The target is coenzyme PQQ synthesis protein D (PqqD) from Pseudonocardiaceae, possibly a single domain of it, and the binder is a 117-residue nanobody.

Target sequence: MTLRPRTQVSMTRAEDGMVVLDERTGRYWQLNSTAAYVLERLTAGDTADQIAERIAASAGVDVADVRSDVDVFVGHLRSADLIAG

Starting nanobody: QVQLQESGGGLVQPGGSLRLSCAASGFENIIPWARWYRQAPGEEREFVAFIRYEGDSTNYADSVKGRFTISRDNGKNTLYLQMNSLKPEDTAVYFCVARGIFQQASWGQGTQVTVSS

Folding the sequences together gives this model.
Amino acid sequence: MTLRPRTQVSMTRAEDGMVVLDERTGRYWQLNSTAAYVLERLTAGDTADQIAERIAASAGVDVADVRSDVDVFVGHLRSADLIAG
Amino acid sequence: QVQLQESGGGLVQPGGSLRLSCAASGFENIIPWARWYRQAPGEEREFVAFIRYEGDSTNYADSVKGRFTISRDNGKNTLYLQMNSLKPEDTAVYFCVARGIFQQASWGQGTQVTVSS
Repeated sequence: MTLRPRTQVSMTRAEDGMVVLDERTGRYWQLNSTAAYVLERLTAGDTADQIAERIAASAGVDVADVRSDVDVFVGHLRSADLIAG
Repeated sequence: QVQLQESGGGLVQPGGSLRLSCAASGFENIIPWARWYRQAPGEEREFVAFIRYEGDSTNYADSVKGRFTISRDNGKNTLYLQMNSLKPEDTAVYFCVARGIFQQASWGQGTQVTVSS
């Protein structure tokens, strides 16, 4: 799964995460470190399965739960019109 | 980590209704699922209702099916439990449980519901 931020979207790394700004509307979202990691890896071309396996292994949690969270996260970003792909 | 605050409990007569709310706050407001549990004095905590935000699927304990409805407000990150046709056996402290994506689950502090004549 390869995602592309929409042209009006800017992303700025912060101390404990990332700020995603929609410059068209002025709305912004604060992402924690894990969500920022997921977004960065998806835009770099990693698959949701690869990302979920890494997070699950690191945190000692069920990969299926993390994989489902990736899908929810992407769905939310699409509903907010922040990404294409 | 999401923080949860329940409200809406109180004293009600049998056959009455109450609506519980659970407000979620925190750094991230994406909550993939939520649950209600309840605990009566001297008993173990028991499952009441579940909602999965993707697809809005729900599930209920048999003891409340048809009387209770779990729902959510996407815009406000608020979970609800509508309780109708209340019975004395519904008397308990009600807890909401939820988590943000990529986080561990959190429990609210609970809200007391008392059903008595």

Numbering is sequential along each chain, with no antibody scheme. All structures here are models, so every effect on binding is a prediction rather than a measurement.

The nanobody starts with CDR3 against a helical face of the target. Its Phe102 sits among target Thr34, Ala35, Val38, Val66, Asp69, Val70 and Phe73, with a backbone hydrogen bond to Asp69. Binder Ile101 lies against target Asp69, Val72 and Phe73, and binder Arg99 forms a salt bridge with Asp69. In CDR1, Phe27 meets target Gln30 and Asn32, and Ile30 meets target His76.

Mutations are always in the nanobody. Each design is built on and compared with the reference, the best design so far.

## Design 1

Ile101 to Arg changes the CDR3 residue resting on target Asp69, Val72 and Phe73. Predicted binding is much weaker, and no reliable pose emerges. Although arginine could pair with the aspartate, its charge probably suits the neighbouring valine and phenylalanine poorly.

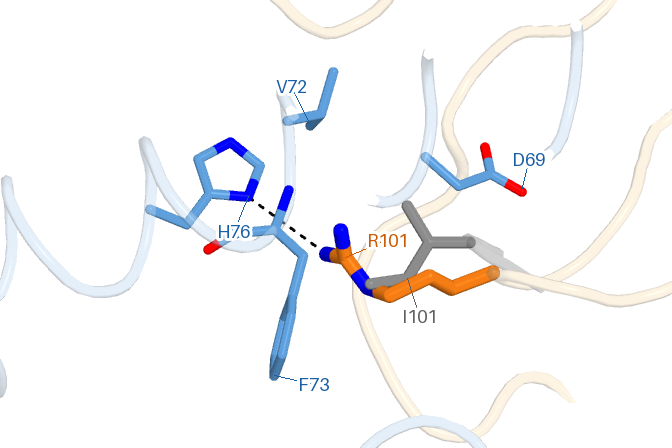
Ile101 to Arg, with the old side chain gray, the new one orange, and target Asp69, Val72, Phe73 and His76 blue. The close-ups each come from a single predicted structure, whose polar contacts are dashed; some don't hold up in repeat predictions, and the text doesn't count them.

## Design 2

Phe27 to Tyr, Arg52 to Lys and Arg99 to Gly come together. Phe27 contacts target Gln30 and Asn32, Arg52 in CDR2 grazes target Ser68, and Arg99 pairs with target Asp69. The design scores far below the reference and cannot be placed with confidence. Removing the salt bridge is a plausible cause, though it is not tested alone.

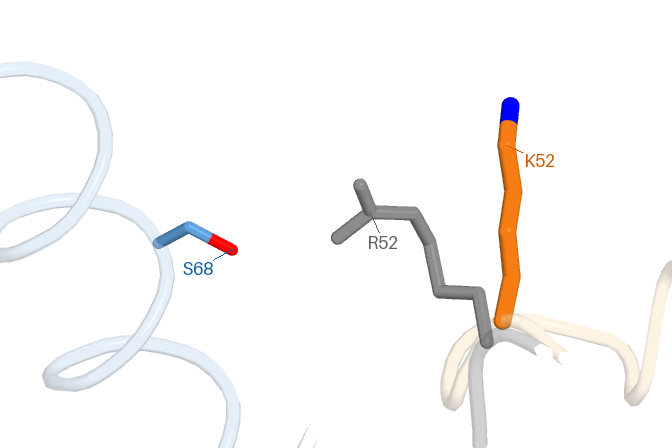
Arg52 to Lys near target Ser68, with the variant overlaid on the earlier pose.

## Design 3

The mutations are Glu28 to Thr and Pro32 to Ile in CDR1, and Arg52 to Asn. The old residues only brush the target: Glu28 at Asn32, Pro32 at Asp69 and Val72, and Arg52 at Ser68.

The modelled interface improves greatly, and this becomes the reference. Thr28 nestles against target Leu31 and Ala35 and hydrogen bonds to target Asn32, including its backbone. Ile32 packs against target Asp69 and Val72, while Asn52 makes no lasting contact. Binder Gln104 also gains a hydrogen bond to the target's Gly60 backbone. A closer CDR1 fit likely explains the gain, but the mutations' shares cannot be separated.

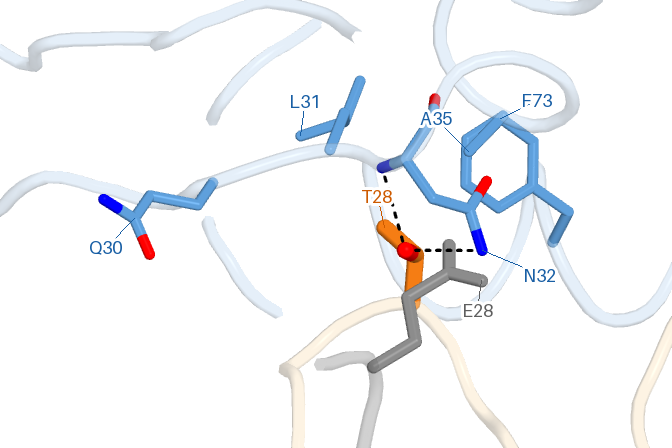
Glu28 to Thr beside target Leu31, Asn32 and Ala35.

## Design 4

Phe102 to Leu alters the residue now surrounded by target Thr34, Val38, Ile55, Val66, Asp69, Val70 and Phe73. The result is a large predicted loss. Leucine keeps the backbone hydrogen bond but reaches only target Thr34, Ala35 and Asp69. Hydrogen bonds from binder Thr28 and Gln104 are also lost. Leucine seems too small to fill this hydrophobic pocket.

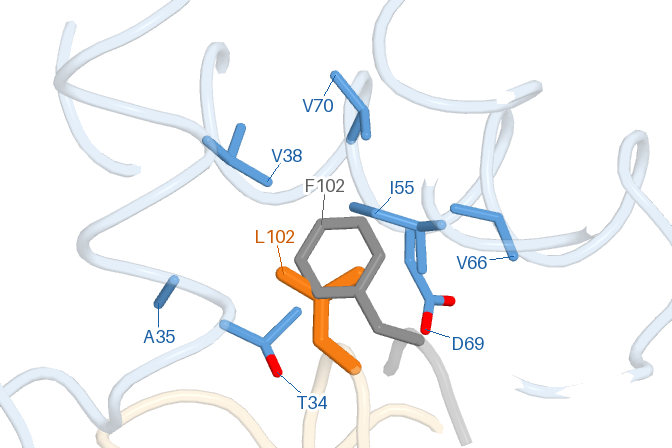
Phe102 to Leu among target Thr34, Ala35, Val38, Ile55, Val66, Asp69 and Val70.

## Design 5

Trp33 to Arg in CDR1 joins Ile101 to Leu and Gln104 to Pro. Trp33 has no stable contact, Ile101 covers target Asp69, Val72 and Phe73, and Gln104 bonds to target Gly60. The modelled interface deteriorates sharply.

Arg33 forms a salt bridge with target Asp65 and Leu101 keeps isoleucine's partners, but Pro104 loses contact. The pose shifts, and Thr28 gives up its hydrogen bonds to target Asn32. Proline may be responsible, since it removes a hydrogen bond and constrains the loop.

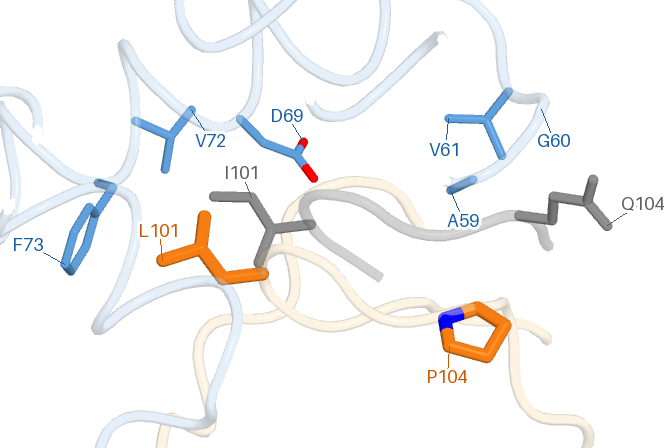
Ile101 to Leu and Gln104 to Pro, with target Gly60, Asp69, Val72 and Phe73.

## Design 6

This design carries Asn29 to Asp, Arg99 to Ser and Gln104 to Ile. Asn29 skims target Asn32, while Arg99 and Gln104 hold target Asp69 and Gly60, respectively. The set is predicted to be very damaging and yields no dependable pose. Serine cannot make the salt bridge, nor isoleucine a side-chain hydrogen bond, and either loss could matter.

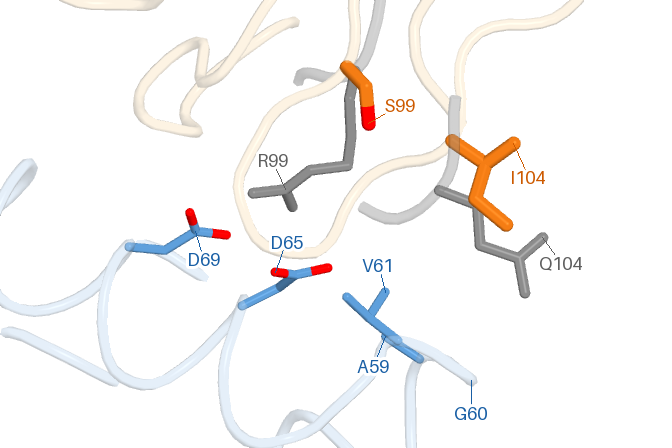
Gln104 to Ile and Arg99 to Ser, overlaid on the earlier pose near target Gly60, Asp65 and Asp69.

## Design 7

Gly100 to Leu adds a side chain at a CDR3 position with no steady contact. Predicted binding is stronger, and Leu100 enters the reference. It makes no steady contact either, though binder Ile30 now reaches target Val72. The contacts do not clearly explain the gain; replacing a flexible glycine may steady the loop.

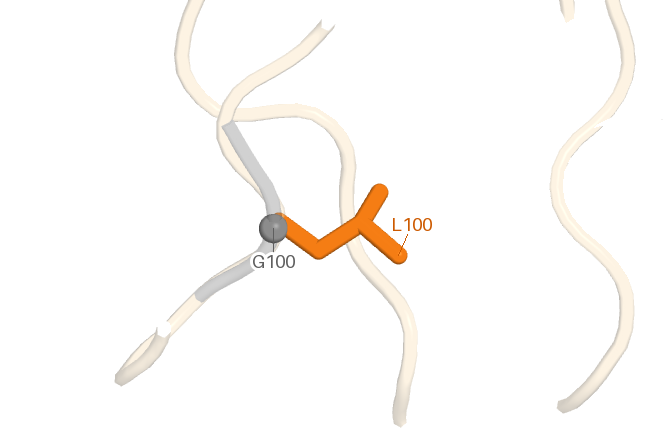
Gly100 to Leu, with no target residue close enough to draw.

## Design 8

Ala34 to Gly in CDR1 accompanies Glu54 to Asp and Asp56 to Gly in CDR2. None of the old residues holds the target. The mutations are predicted to be tolerated, with essentially no change, and the reference stays. The replacements also remain out of contact.

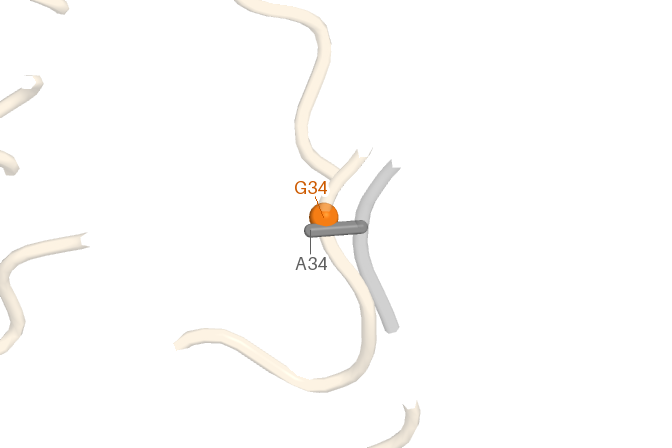
Ala34 to Gly, with no target residue within drawing range.

## Design 9

Trp33 to Arg returns with Ser57 to Thr in CDR2 and Ala105 to Leu in CDR3, all at positions without persistent contacts. The design scores about level with the reference and is not kept. Arg33 and Arg99 both form salt bridges with target Asp65, while Thr57 and Leu105 stay clear. Binder Ile32 loses its packing on target Asp69, which may offset the added charge pairing.

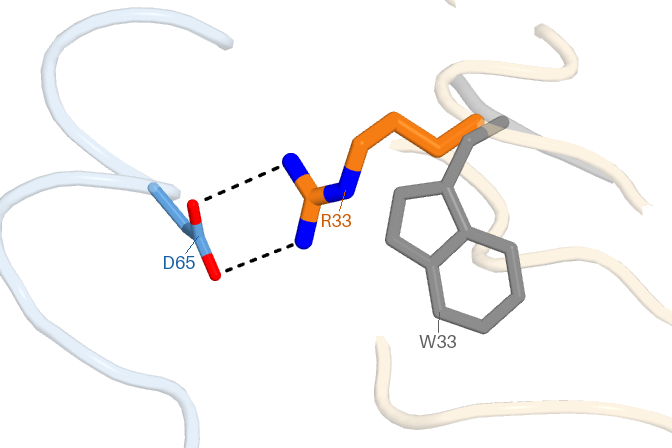
Trp33 to Arg beside target Asp65.

## Design 10

Ile32 to Tyr, Tyr53 to Arg and Phe102 to Leu involve all three CDRs. Ile32 touches target Asp69 and Val72, Tyr53 lies on target Val72 and hydrogen bonds to His76, and Phe102 fills the pocket. Predicted binding is far weaker, with no trustworthy pose. Leu102 was already costly alone, so little can be inferred about the other mutations.

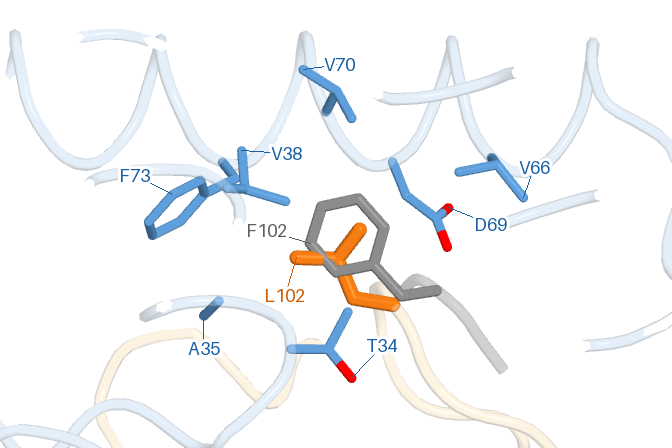
Phe102 to Leu with target Thr34, Val38, Val66, Val70 and Phe73.

## Design 11

Tyr53 to Ala, Arg99 to Lys and Ile101 to Leu change residues that together engage target Asp69, Val72, Phe73 and His76. A large predicted loss follows.

Lys99 preserves the salt bridge, but Ala53 scarcely reaches target Val72 and His76. The pose moves: Leu101 leaves target Val72 and gains a backbone hydrogen bond to target Asn32, while Thr28 loses its bond to that residue's backbone. Removing the tyrosine may let the binder slide, though lysine could contribute.

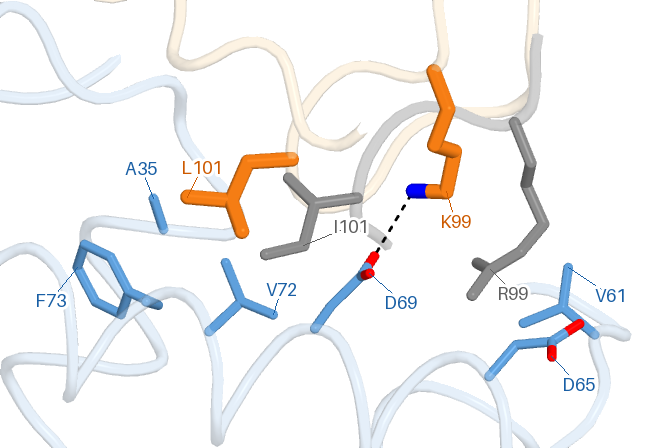
Ile101 to Leu and Arg99 to Lys near target Asp65, Asp69, Val72 and Phe73.

## Design 12

Here the mutations are Phe27 to Met, Tyr53 to His and Ile101 to Met. Phe27 now rests on target Trp29, Leu31 and Ala80, while Tyr53 and Ile101 share target Val72. The design scores below the reference.

Met101 retains isoleucine's contacts. His53 keeps target Val72 but lacks the hydrogen bond to His76, and Met27 packs only against target Asn32. The loss plausibly comes from giving up the larger aromatic side chains.

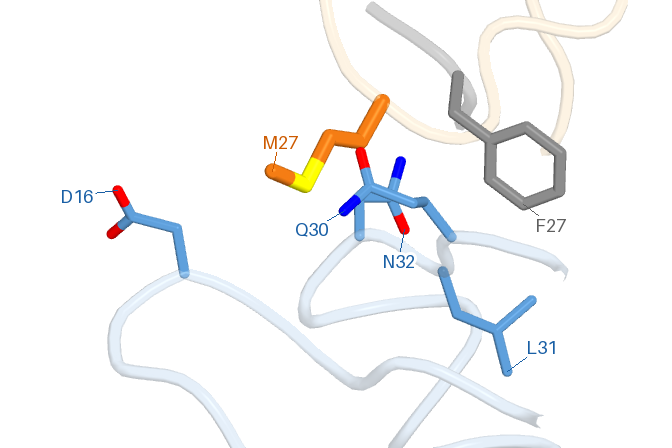
Phe27 to Met near target Asp16, Gln30, Leu31 and Asn32, with the old binder overlaid on the new pose.

## Design 13

Thr28 to Arg replaces the residue that touches target Leu31 and Ala35 and bonds to target Asn32. This is predicted to be severely damaging. Arg28 instead lies on target Trp29 and hydrogen bonds to the target's Tyr28 backbone, and binder Phe27 loses target Leu31. The long side chain apparently cannot fit threonine's niche, and its new contacts do not compensate.

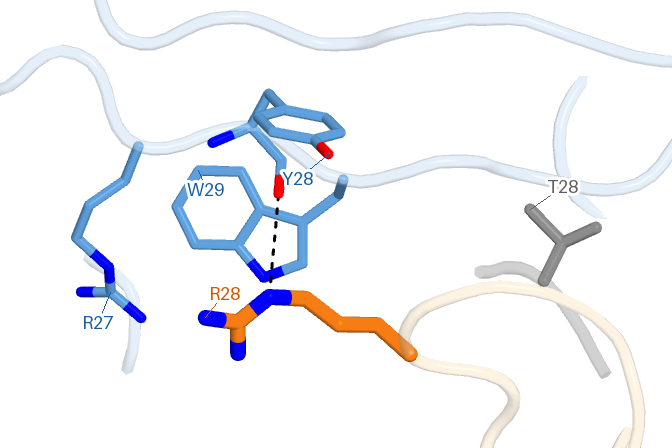
Thr28 to Arg by target Arg27, Tyr28 and Trp29, with the old binder overlaid on the new pose.

## Design 14

Phe27 to Val, Arg99 to Asn and Phe102 to Tyr alter the contacts with the target's Trp29 and Leu31 strand, its Asp69 and its pocket, respectively. Predicted binding is much weaker, and the pose is uncertain. Lost packing, lost charge or a hydroxyl buried in the pocket could each be responsible.

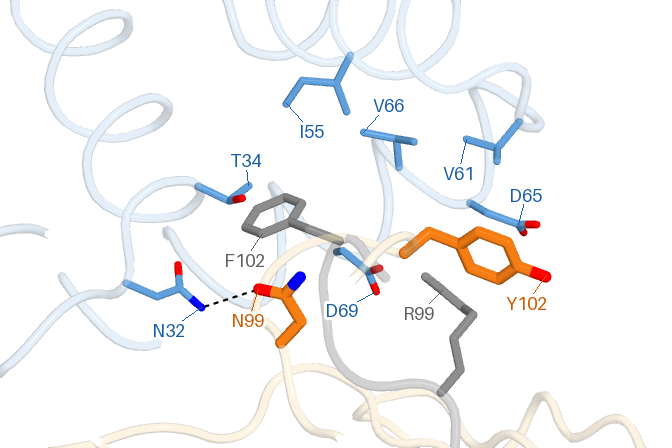
Phe102 to Tyr and Arg99 to Asn, with target Thr34, Ile55, Asp65, Val66 and Asp69.

## Design 15

Trp33 to Arg, Ala34 to Gly and Ile101 to Leu are combined. Of the old residues, only Ile101 holds the target, at Asp69, Val72 and Phe73. The combination is predicted to be advantageous and becomes the reference.

Leu101 keeps those contacts, and Gly34 stays out of contact. Arg33 and Arg99 both pair with target Asp65, and Phe102 adds target Ala35. Unlike in design 9, Ile32 keeps its packing, which may let the salt bridges pay off. No mutation earns the credit alone, but the result strengthens the suspicion of Pro104 in design 5.

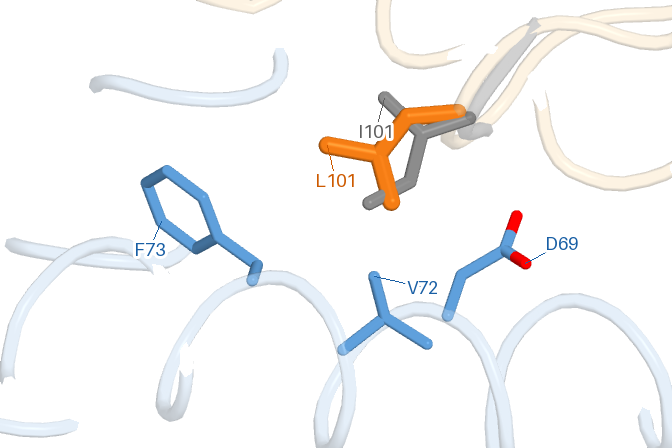
Ile101 to Leu against target Asp69, Val72 and Phe73.

## Design 16

Thr28 to Ser, Glu54 to Asp and Leu101 to Pro are made together. Thr28 bonds to target Asn32, Glu54 is free, and Leu101 covers target Asp69, Val72 and Phe73. The modelled interface deteriorates badly.

The pose shifts, leaving Ser28 only brushing target Arg27 and Trp29. Pro101 loses target Phe73, Ile32 loses its packing, and Asp54 remains free. Threonine's methyl group may help seat its hydroxyl, but proline could equally have displaced the binder.

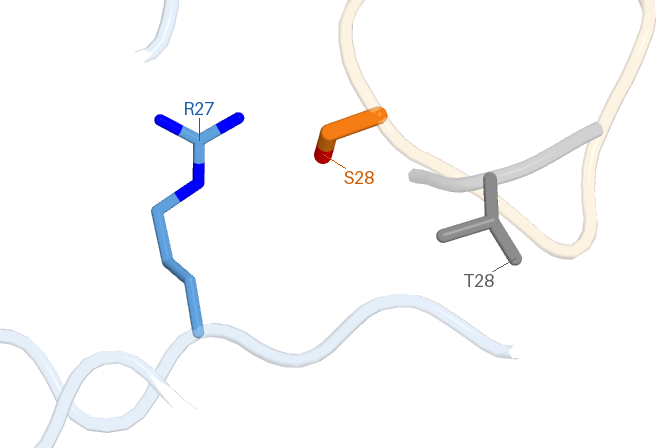
Thr28 to Ser near target Arg27, with the old binder overlaid on the new pose.

## Design 17

The mutations are Ile32 to Leu, Tyr53 to Val and Gln103 to Lys. Ile32 and Tyr53 both touch target Val72, Tyr53 bonds to target His76, and Gln103 grazes target Asn32 and Val61. The design scores far below the reference. Leu32 makes only glancing contact, Val53 has no steady contact, and Lys103 stays peripheral. Uncovering the helix around target Val72 is the likely cost.

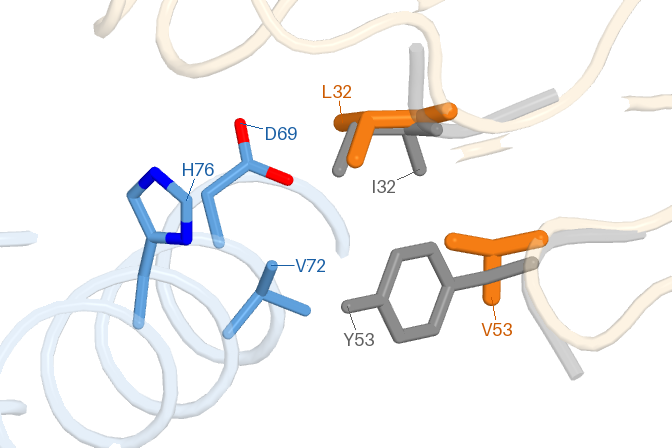
Ile32 to Leu and Tyr53 to Val facing target Asp69, Val72 and His76.

## Design 18

Ile30 to Glu accompanies Leu100 to Arg and Leu101 to Pro. Ile30 rests on target His76, Leu100 skims target Asp69, and Leu101 spans target Asp69, Val72 and Phe73. The predicted loss is large, and no convincing pose appears. Charges replacing hydrophobic side chains, or proline distorting CDR3, could explain it.

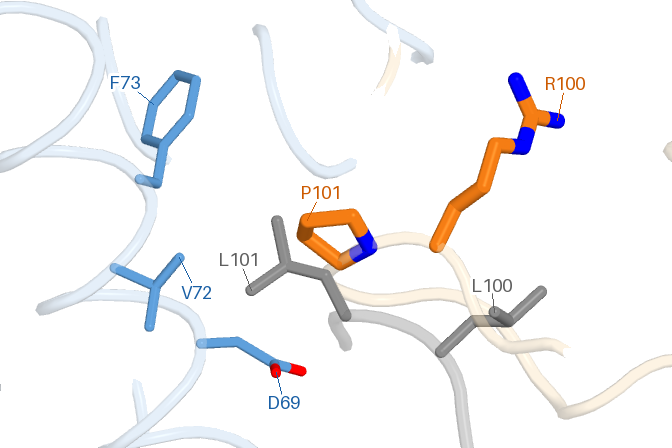
Leu101 to Pro and Leu100 to Arg near target Asp69, Val72 and Phe73.

## The final design

Design 15 is the best overall, with a confidently modelled interface and predicted binding far stronger than at the start. It carries Glu28 to Thr, Pro32 to Ile, Trp33 to Arg, Ala34 to Gly, Arg52 to Asn, Gly100 to Leu and Ile101 to Leu.

Final nanobody: QVQLQESGGGLVQPGGSLRLSCAASGFTNIIIRGRWYRQAPGEEREFVAFINYEGDSTNYADSVKGRFTISRDNGKNTLYLQMNSLKPEDTAVYFCVARLLFQQASWGQGTQVTVSS

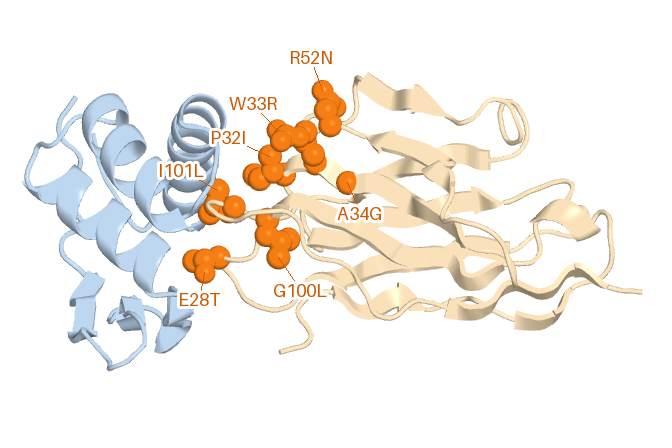
The final complex, with the target pale blue, the binder pale orange and side chains that differ from the start as orange spheres.

## What this target wants

The predictions favor phenylalanine at binder position 102 to fill the pocket lined by target Val38, Val66, Val70 and Phe73. They favor leucine or isoleucine at 101, over target Val72 and Phe73, and threonine at 28, hydrogen bonded to target Asn32. Leucine at 100 is also favored, apparently indirectly. Single mutations argue against Leu102, Arg101 and Arg28.

Evidence elsewhere comes from combined mutations and is less certain. It favors binder Arg99, with Arg33 as a possible addition, facing the target's acidic Asp65 and Asp69. It also supports keeping binder Ile30, Ile32 and Tyr53 along the target's Val72 and His76 helix, Phe27 on the target's strand, and Gln104 at the target's Gly60 loop. The changes to avoid are removing the charge at 99, shrinking the aromatic residues at 27 and 53, and placing proline at 101 or 104.